# Designing a minibinder for a Streptomyces ArsR/SmtB protein

The target is an ArsR/SmtB family transcription factor from an unclassified Streptomyces. Its site spans helices, strands and loops, and is rich in positively charged side chains.

Target sequence: MKVQVASVGAAEVDRAVAVLRAAADPTRYRLLCLLDGQELPVSALAGLLGAQVAAVSQHLARLRKLGLVRARREGTRVYYRTGPAGIRRLLEDAALLADACEEGGHDVDPASSGRYA

Starting binder, 68 residues: MTKEEKIAEIEELQEEADAKRGDELSDAQLRMMDTYDEFDAKRKNGELTKEVAESLLDRLYDALEEEQ

Backbone model:
């Protein structure tokens, strides 16, 4: 589905941009990937990323504020997971586009790129 | 403070608290998470009045004082 700027109000644009900016950080992107289909505590996420717990907690707080991750409590422990199902699709499409752009540059003469228009 | 200003403060306090959390929650942190969950539920249900927001904000401040 294509988003047309003329049909989207300013508040909707701001919200969409906030989501994109949150996912545009390499650490937050990796966090969202790690949480796809599973729940993990912050210490496990920090270990997997080779990062400090405090740094990961800051990223998770920003993602939670936007609703991109959720926190579930079990007693006194907290586990994180992705919030909306659409975040998986966003991440998958970003990866596919990155691959397509790189392959297109190798497989298609740069001078011929505009011929698709 | 307006209702909108109280809401913004609630969200700021929760983000700051989230940024400091490890795997285990203290009693104060549990109360902060409970308070934020109530805030979110009230907002979704259209039940978030200025008075409710003020009560929730007071509870967040009380929990922060307990942490000190």
């Amino acid at each position: 589905m294509k988003v047309q700027v003329a049909s989207v109000g300013a508040a909707e644009v701001d919200r969409a941009v906030a989501v994109l900016r949150a996912a545009a950080d390499p650490t937050r992107y990796r966090l969202l990937c790690l949480l796809d289909g599973q729940e993990l505590p912050v210490s496990a996420l920090a270990g997997l990323l080779g990062a400090q717990v405090a740094a990961v907690s800051q990223h998770l707080a920003r993602l939670r504020k936007l609703g991109l991750v959720r926190a579930r409590r079990e007693g006194t422990r907290v586990y994180y997971r992705t919030g909306p199902a659409g975040i998986r699709r966003l991440l998958e499409d970003a990866a596919l586009l990155a691959d397509a752009c790189e392959e297109g540059g190798h497989d298609v003469d740069p001078a011929s790129s505009g011929r698709y228009a | 403070m307006t209702k909108e200003e109280k809401i913004a403060e609630i969200e700021e306090l929760q983000e700051e608290a989230d940024a400091k959390r490890g795997d285990e929650l203290s009693d104060a942190q549990l109360r902060m998470m409970d308070t934020y969950d109530e805030f979110d539920a009230k907002r979704k249900n259209g039940e978030l009045t200025k008075e409710v927001a003020e009560s929730l904000l007071d509870r967040l401040y009380d929990a922060l004082e307990e942490e000190q």

Initially, the binder's first two helices form salt bridges with target Arg64, Lys65 and Arg73, while the loop between them pairs with the backbone of target Thr76 and Val78. None of these binders has been made or tested, so all structures and outcomes are computed. Each variant adds substitutions to the parent, the best binder so far.

Variant 1. What is the expected binding outcome of Asp23→Asn, Asp34→Trp and Tyr36→Trp? Result: Probably much diminished binding, with no reliable pose. In the parent, loop residue Asp23 hydrogen-bonds to target Val42 and Ser43 and pairs with target Arg77, while Asp34 pairs with target Arg73. Removing both charges plausibly weakens attraction to this basic site.

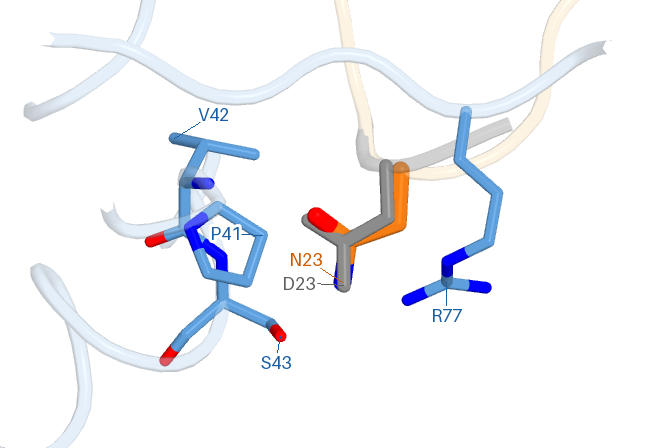
Asp23→Asn overlaid on the parent's pose near target Val42, Ser43 and Arg77, with the old side chain gray, the new orange and target residues blue. Each close-up shows one of several predicted models, with close polar atoms joined by dashes; the discussion ignores those that don't recur across predictions.

Variant 2. If the parent acquires Glu15→Gln, Ala19→Pro and Glu24→Leu, which way does binding move? Result: Sharply downward, most likely. The binder's placement becomes uncertain. Its salt bridges from Glu15 to target Lys65 and from Glu24 to target Arg77 are no longer possible, and proline may distort the first helix beside target Gln58.

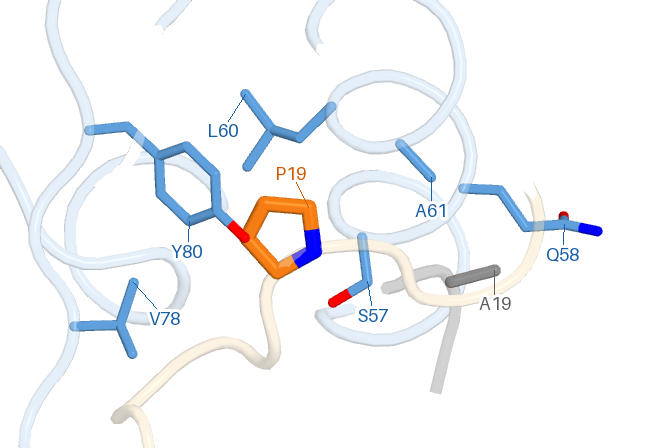
Ala19→Pro overlaid on the parent's pose near target Gln58 and Ala61.

Variant 3. Do Leu25→Ala, Leu30→Trp and Lys44→Arg give better affinity than the parent has? Result: Yes, better predicted affinity, and this becomes the parent. Ala25 gives up leucine's packing but keeps its backbone bond to target Thr76. On the second helix, Trp30 lays its broad ring against target Ala71, Arg72 and Arg73, and Arg44 reaches the target's Lys65 backbone and Leu66, where lysine made no lasting contact. The pose shifts, pairing binder Asp27 with target Arg73 and detaching binder Glu15. No single substitution can take the credit.

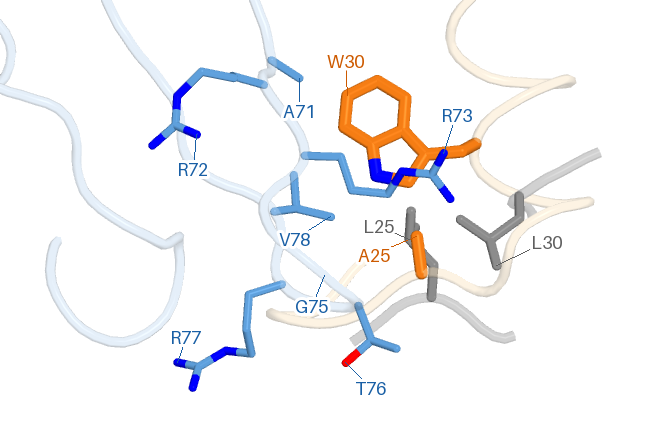
Leu30→Trp and Leu25→Ala beside target Ala71, Arg72, Arg73 and Thr76.

Variant 4. Say we introduce Ala19→Lys, Asp34→Gln and Tyr36→Gly: gain, loss or no real change? Result: A large predicted gain, and all three carry forward. Direct contacts do not explain it: the old residues had no stable target partners, and of the new ones only Lys19 grazes target Gln58. New hydrogen bonds elsewhere may contribute, from binder Gln14 to target Lys65 and from the binder's Ala25 and Ser26 backbones to target Arg73.

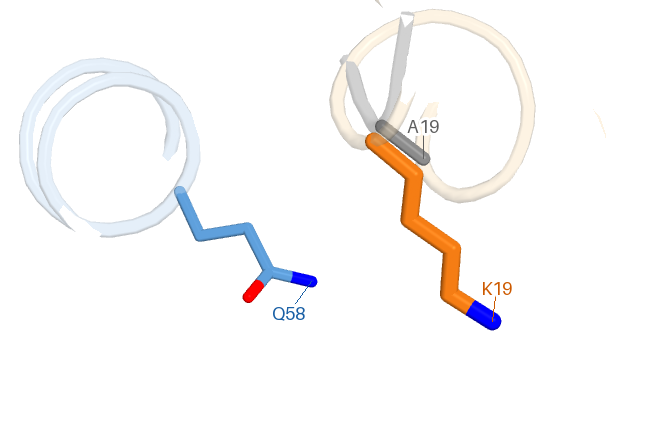
Ala19→Lys beside target Gln58.

Variant 5. What should we expect from Asp18→Leu, Ala25→Tyr and Asp37→Trp? Result: Probably far weaker binding, without a dependable pose. The parent's Asp18 and Asp37 form salt bridges to target Arg64 from separate helices. Hydrophobic replacements cannot balance that charge, and tyrosine may crowd the loop.

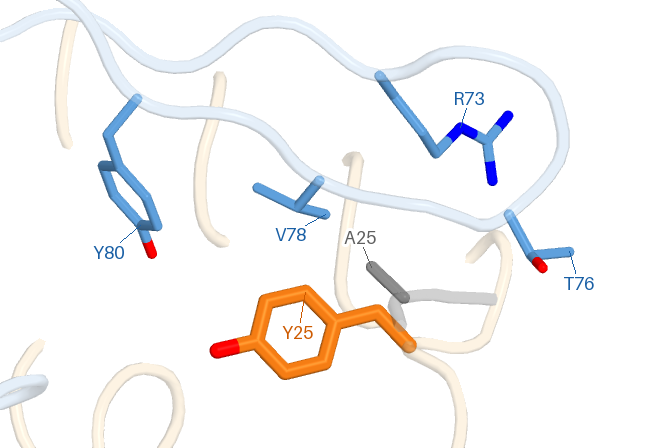
Ala25→Tyr overlaid on the parent's pose near target Arg73 and Thr76.

Variant 6. Where would Asp23→Thr, Ser26→Trp and Met33→Gln move binding? Result: Far downward, most likely, and no clear pose emerges. Threonine may not reproduce Asp23's hydrogen bonds. The parent's Met33 nestles against target Arg64, Ala71 and Tyr80, a patch that polar glutamine may suit less well.

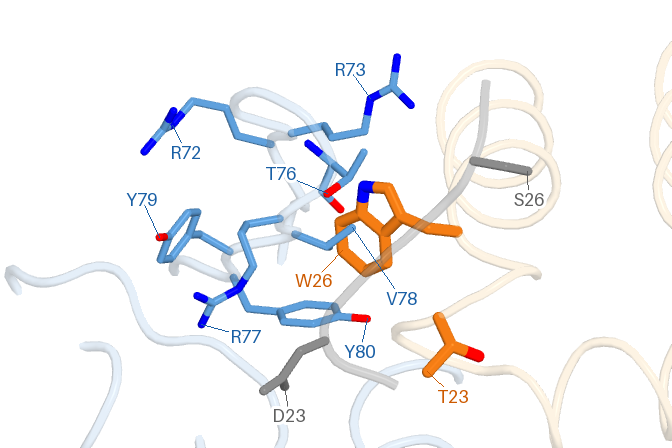
Asp23→Thr and Ser26→Trp overlaid on the parent's pose near target Arg73, Thr76 and Val78.

Variant 7. Do Asp23→Ala, Asp40→Leu and Arg44→Gln improve affinity? Result: No, much poorer predicted affinity. Ala23 keeps the backbone bond to target Val78 but, lacking a polar side chain, loses the bonds to target Val42 and Ser43. Leu40 still touches target Lys65 without the salt bridge, and Gln44 lets go of the target. Both the loop and the second helix therefore lose polar anchors.

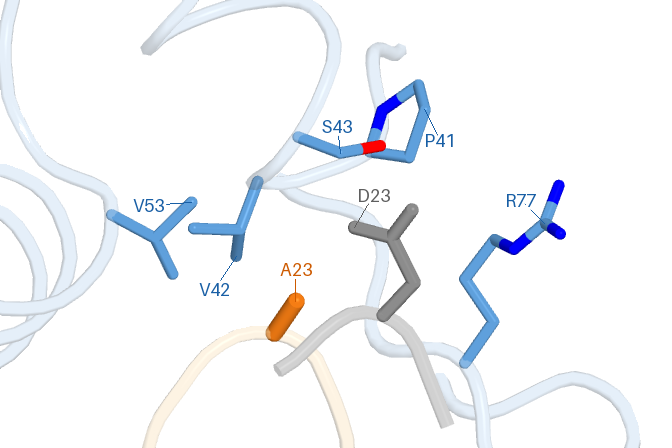
Asp23→Ala beside target Val42 and Ser43.

Variant 8. Suppose we make Lys19→Leu, Asp23→Met and Glu24→Lys: gain, loss or neither? Result: A large predicted loss, with no trustworthy pose. Lys19 has little contact to lose, so the loop is the likelier cause. Methionine lacks aspartate's hydrogen-bonding oxygens, and Lys24 brings positive charge to where glutamate rests against target Arg77.

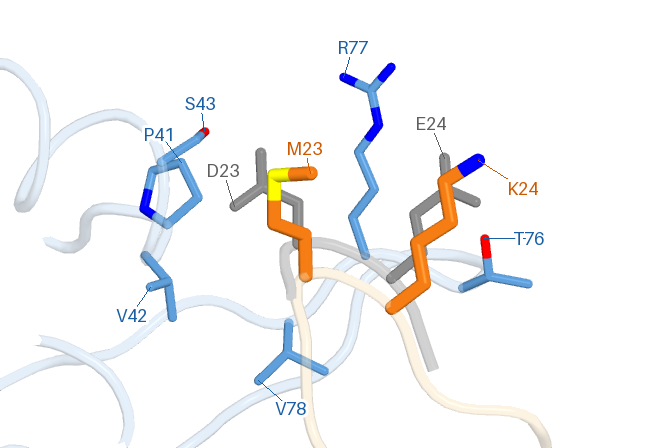
Asp23→Met and Glu24→Lys beside target Ser43, Thr76 and Arg77.

Variant 9. What is the expected outcome of Gly22→Tyr, Trp30→Tyr and Arg43→Asp? Result: Probably greatly diminished binding. Tyr22 adds packing against target Val53, Ala54 and Ser57, where glycine only brushed target Val42, and Tyr30 trades some packing for hydrogen bonds to the target backbone. But the binder shifts, its Asp18 leaving target Ala61 and Arg64 and its Gln14 losing the bond to target Lys65. The new contacts apparently do not repay those losses.

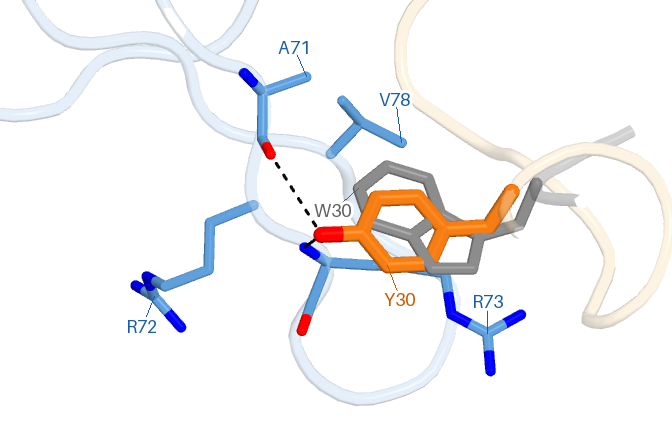
Trp30→Tyr beside target Ala71, Arg72, Arg73 and Val78.

Variant 10. If the parent gains Asp23→Phe, Glu24→Trp and Trp30→Tyr, which way does binding go? Result: Steeply downward, most likely. The binder has no convincing placement. Two bulky aromatics replace the loop's acids, probably a poor match for the target's Ser43 and Arg77, while the ring at binder position 30 shrinks.

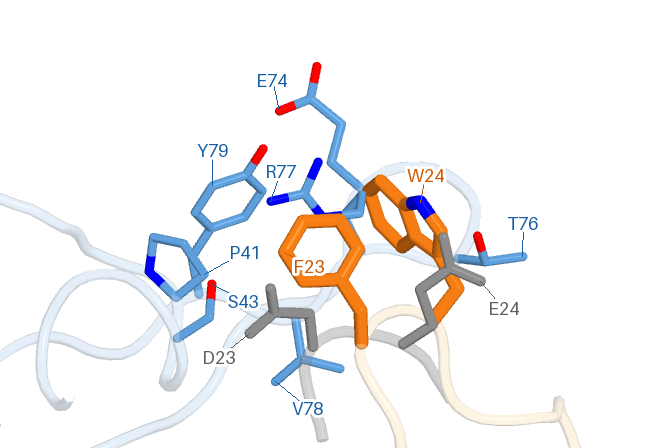
Asp23→Phe and Glu24→Trp overlaid on the parent's pose near target Ser43, Thr76 and Arg77.

Variant 11. Do Asp23→Asn, Glu24→Phe and Arg43→Tyr raise affinity? Result: No, far poorer predicted affinity and an uncertain pose. Asparagine is about aspartate's size but swaps one acceptor oxygen for a donor group, which may disrupt bonding to the target backbone. Any relief from removing binder Arg43's charge beside target Lys65 fails to compensate.

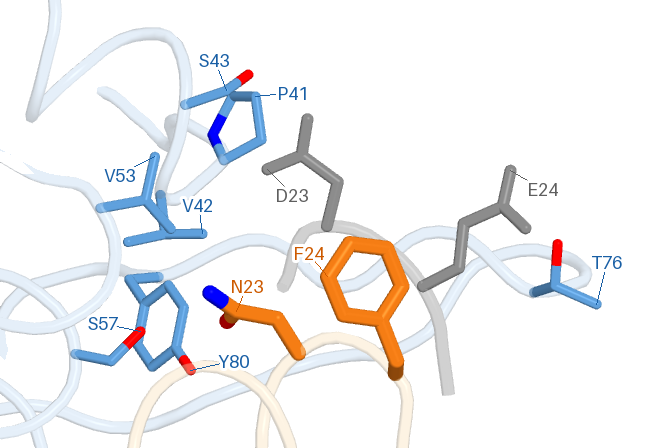
Asp23→Asn and Glu24→Phe overlaid on the parent's pose near target Val42, Ser43 and Thr76.

Variant 12. Say we introduce Asp23→Tyr, Trp30→His and Arg43→Glu: gain, loss or no real change? Result: A large predicted loss, without a settled pose. Glu43 could in principle attract target Lys65. However, the loop's aspartate is gone, and histidine offers less surface than tryptophan to the target's strands.

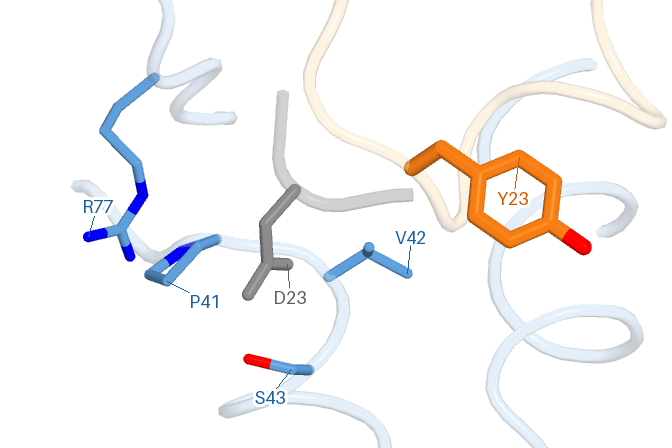
Asp23→Tyr overlaid on the parent's pose near target Val42 and Ser43.

Variant 13. What should Gln14→Val, Asp18→Tyr and Trp30→Glu do to binding? Result: Probably diminish it greatly. No reliable pose appears even though binder Asp23 remains. The first helix loses the groups that bond to target Lys65 and Arg64, and glutamate is unlikely to replace tryptophan's packing, despite the arginines nearby.

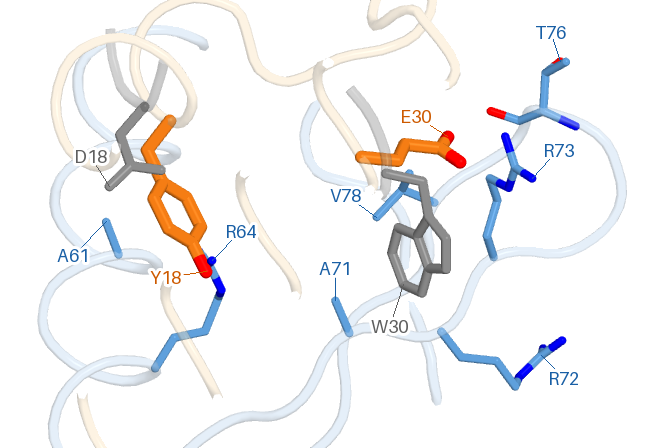
Trp30→Glu and Asp18→Tyr overlaid on the parent's pose near target Arg64, Ala71 and Arg73.

Variant 14. Which direction would Arg21→Asn, Asp27→Ser and Arg44→Lys take binding? Result: Downward, most likely. In the loop, Asn21 keeps the backbone bond to target Ser57 and removes a like charge near target Arg64. But Ser27 forfeits the salt bridge to target Arg73, and Lys44 only skims target Lys65 and Leu66, losses that seem to matter more.

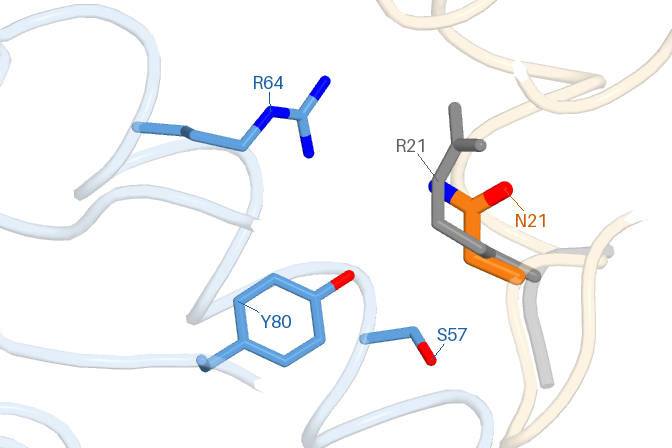
Arg21→Asn beside target Ser57, Arg64 and Tyr80.

Variant 15. Do Gln14→Asp, Asp23→Tyr and Met33→Trp give better affinity? Result: No, much poorer modelled affinity, and the pose is doubtful. Asp14 might complement target Lys65, but tyrosine displaces the loop's compact hydrogen-bonding group, and tryptophan may overfill methionine's place against target Ala71 and Tyr80.

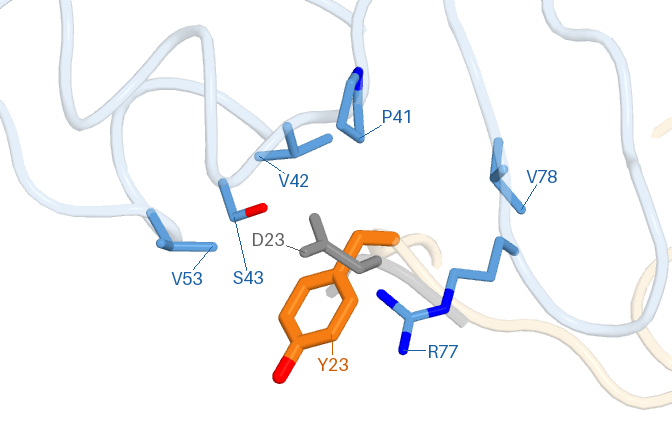
Asp23→Tyr beside target Val42, Ser43 and Arg77.

Variant 16. Suppose we make Asp23→Lys, Glu24→Asn and Gln34→Lys: gain, loss or neither? Result: A large predicted loss, with no credible pose. Gln34 has no lasting contact to give up, but together these substitutions remove two acids and add two bases, which probably repels this arginine-rich surface.

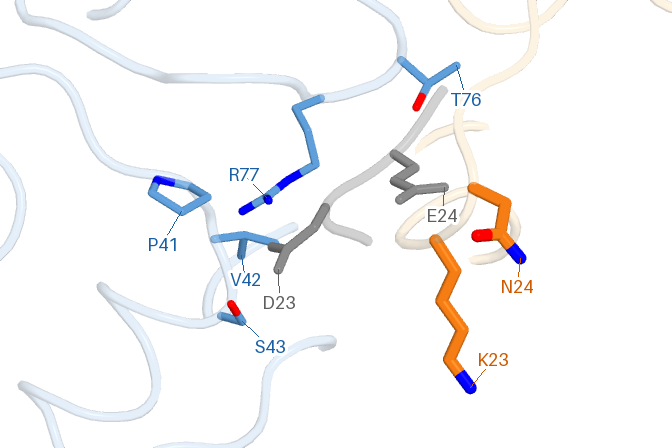
Asp23→Lys and Glu24→Asn overlaid on the parent's pose near target Ser43, Thr76 and Arg77.

Variant 17. What is the expected outcome of Lys6→Met, Glu24→Asp and Val52→Ile? Result: Probably unchanged binding, so the parent stays. Binder positions 6 and 52 lie outside the interface. Where Glu24 leans on target Thr76 and Arg77, the shorter Asp24 forms a hydrogen bond and a salt bridge with them, yet no net benefit shows.

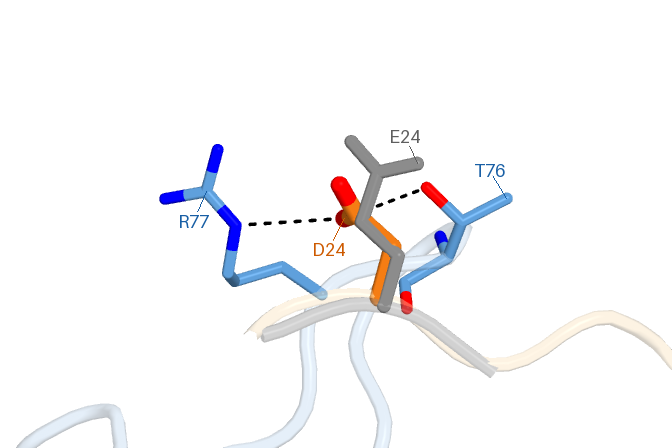
Glu24→Asp beside target Thr76 and Arg77.

Variant 18. If the parent acquires Arg21→Tyr, Asp27→Thr and Arg44→Leu, where does binding move? Result: Downward, most likely. Tyr21 preserves the backbone bond to target Ser57. Leu44 still meets target Leu66 but cannot hydrogen-bond to the neighbouring backbone. Target Arg73 loses both its salt bridge with binder position 27 and its bond to binder Ser26.

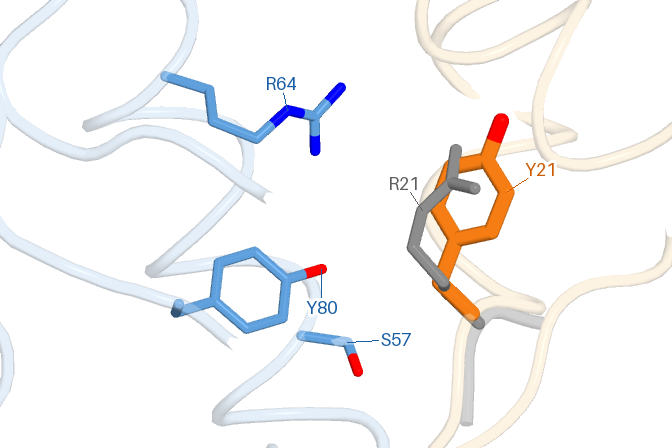
Arg21→Tyr beside target Ser57, Arg64 and Tyr80.

Variant 19. Do Asp18→Gly, Asp23→Glu and Ala25→Ser improve on the parent's affinity? Result: No, far poorer predicted affinity, without a secure pose. Glu23 keeps the charge but may be too long for the bonds to target Val42 and Ser43. Gly18 could equally be responsible, since it cannot pair with target Arg64 and may loosen the helix.

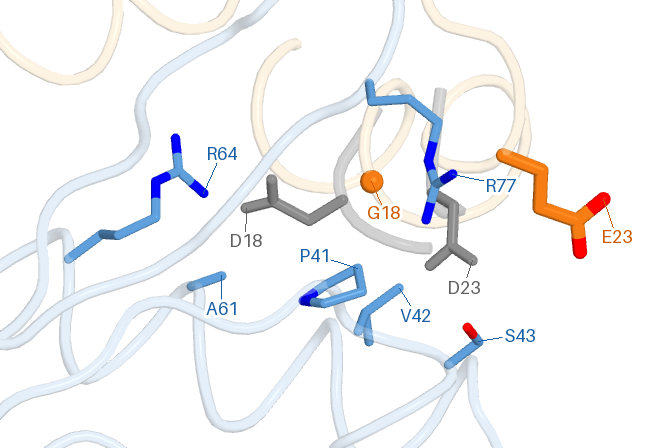
Asp23→Glu and Asp18→Gly overlaid on the parent's pose near target Val42, Ser43 and Arg64.

The best design is variant 4, which has a confidently modelled interface and is predicted to bind far better than the start. It carries Ala19→Lys, Leu25→Ala, Leu30→Trp, Asp34→Gln, Tyr36→Gly and Lys44→Arg.

Final sequence: MTKEEKIAEIEELQEEADKKRGDEASDAQWRMMQTGDEFDAKRRNGELTKEVAESLLDRLYDALEEEQ

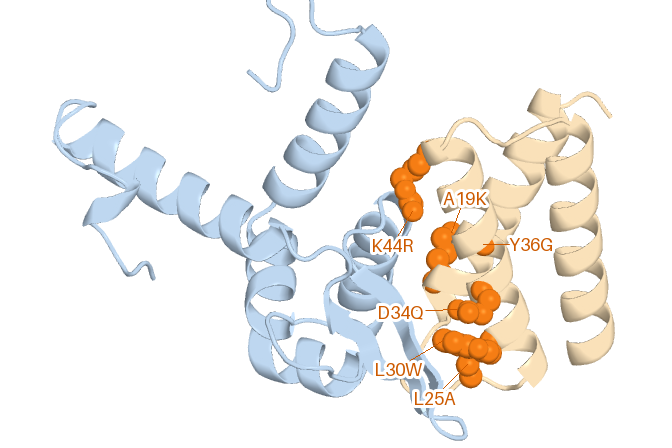
The final complex, with the target pale blue, the binder pale orange and side chains that differ from the start as orange spheres.

What does this target want? The predictions favor a loop with aspartate at 23, hydrogen-bonded to target Val42 and Ser43, followed by either acid at 24 and a small residue at 25, whose backbone pairs with target Thr76. Every variant replacing Asp23 fares far worse, although none changes it alone.

On the binder's helices, they favor acids at 18 and 37 for target Arg64, at 27 for target Arg73 and at 40 for target Lys65. A broad tryptophan at 30 and a flexible methionine at 33 cover the target's strands, while arginine at 44 combines packing with a hydrogen bond. The predictions argue against stripping those acids, crowding the loop with aromatics or making it more positive, and accepting new contacts that pull established ones apart.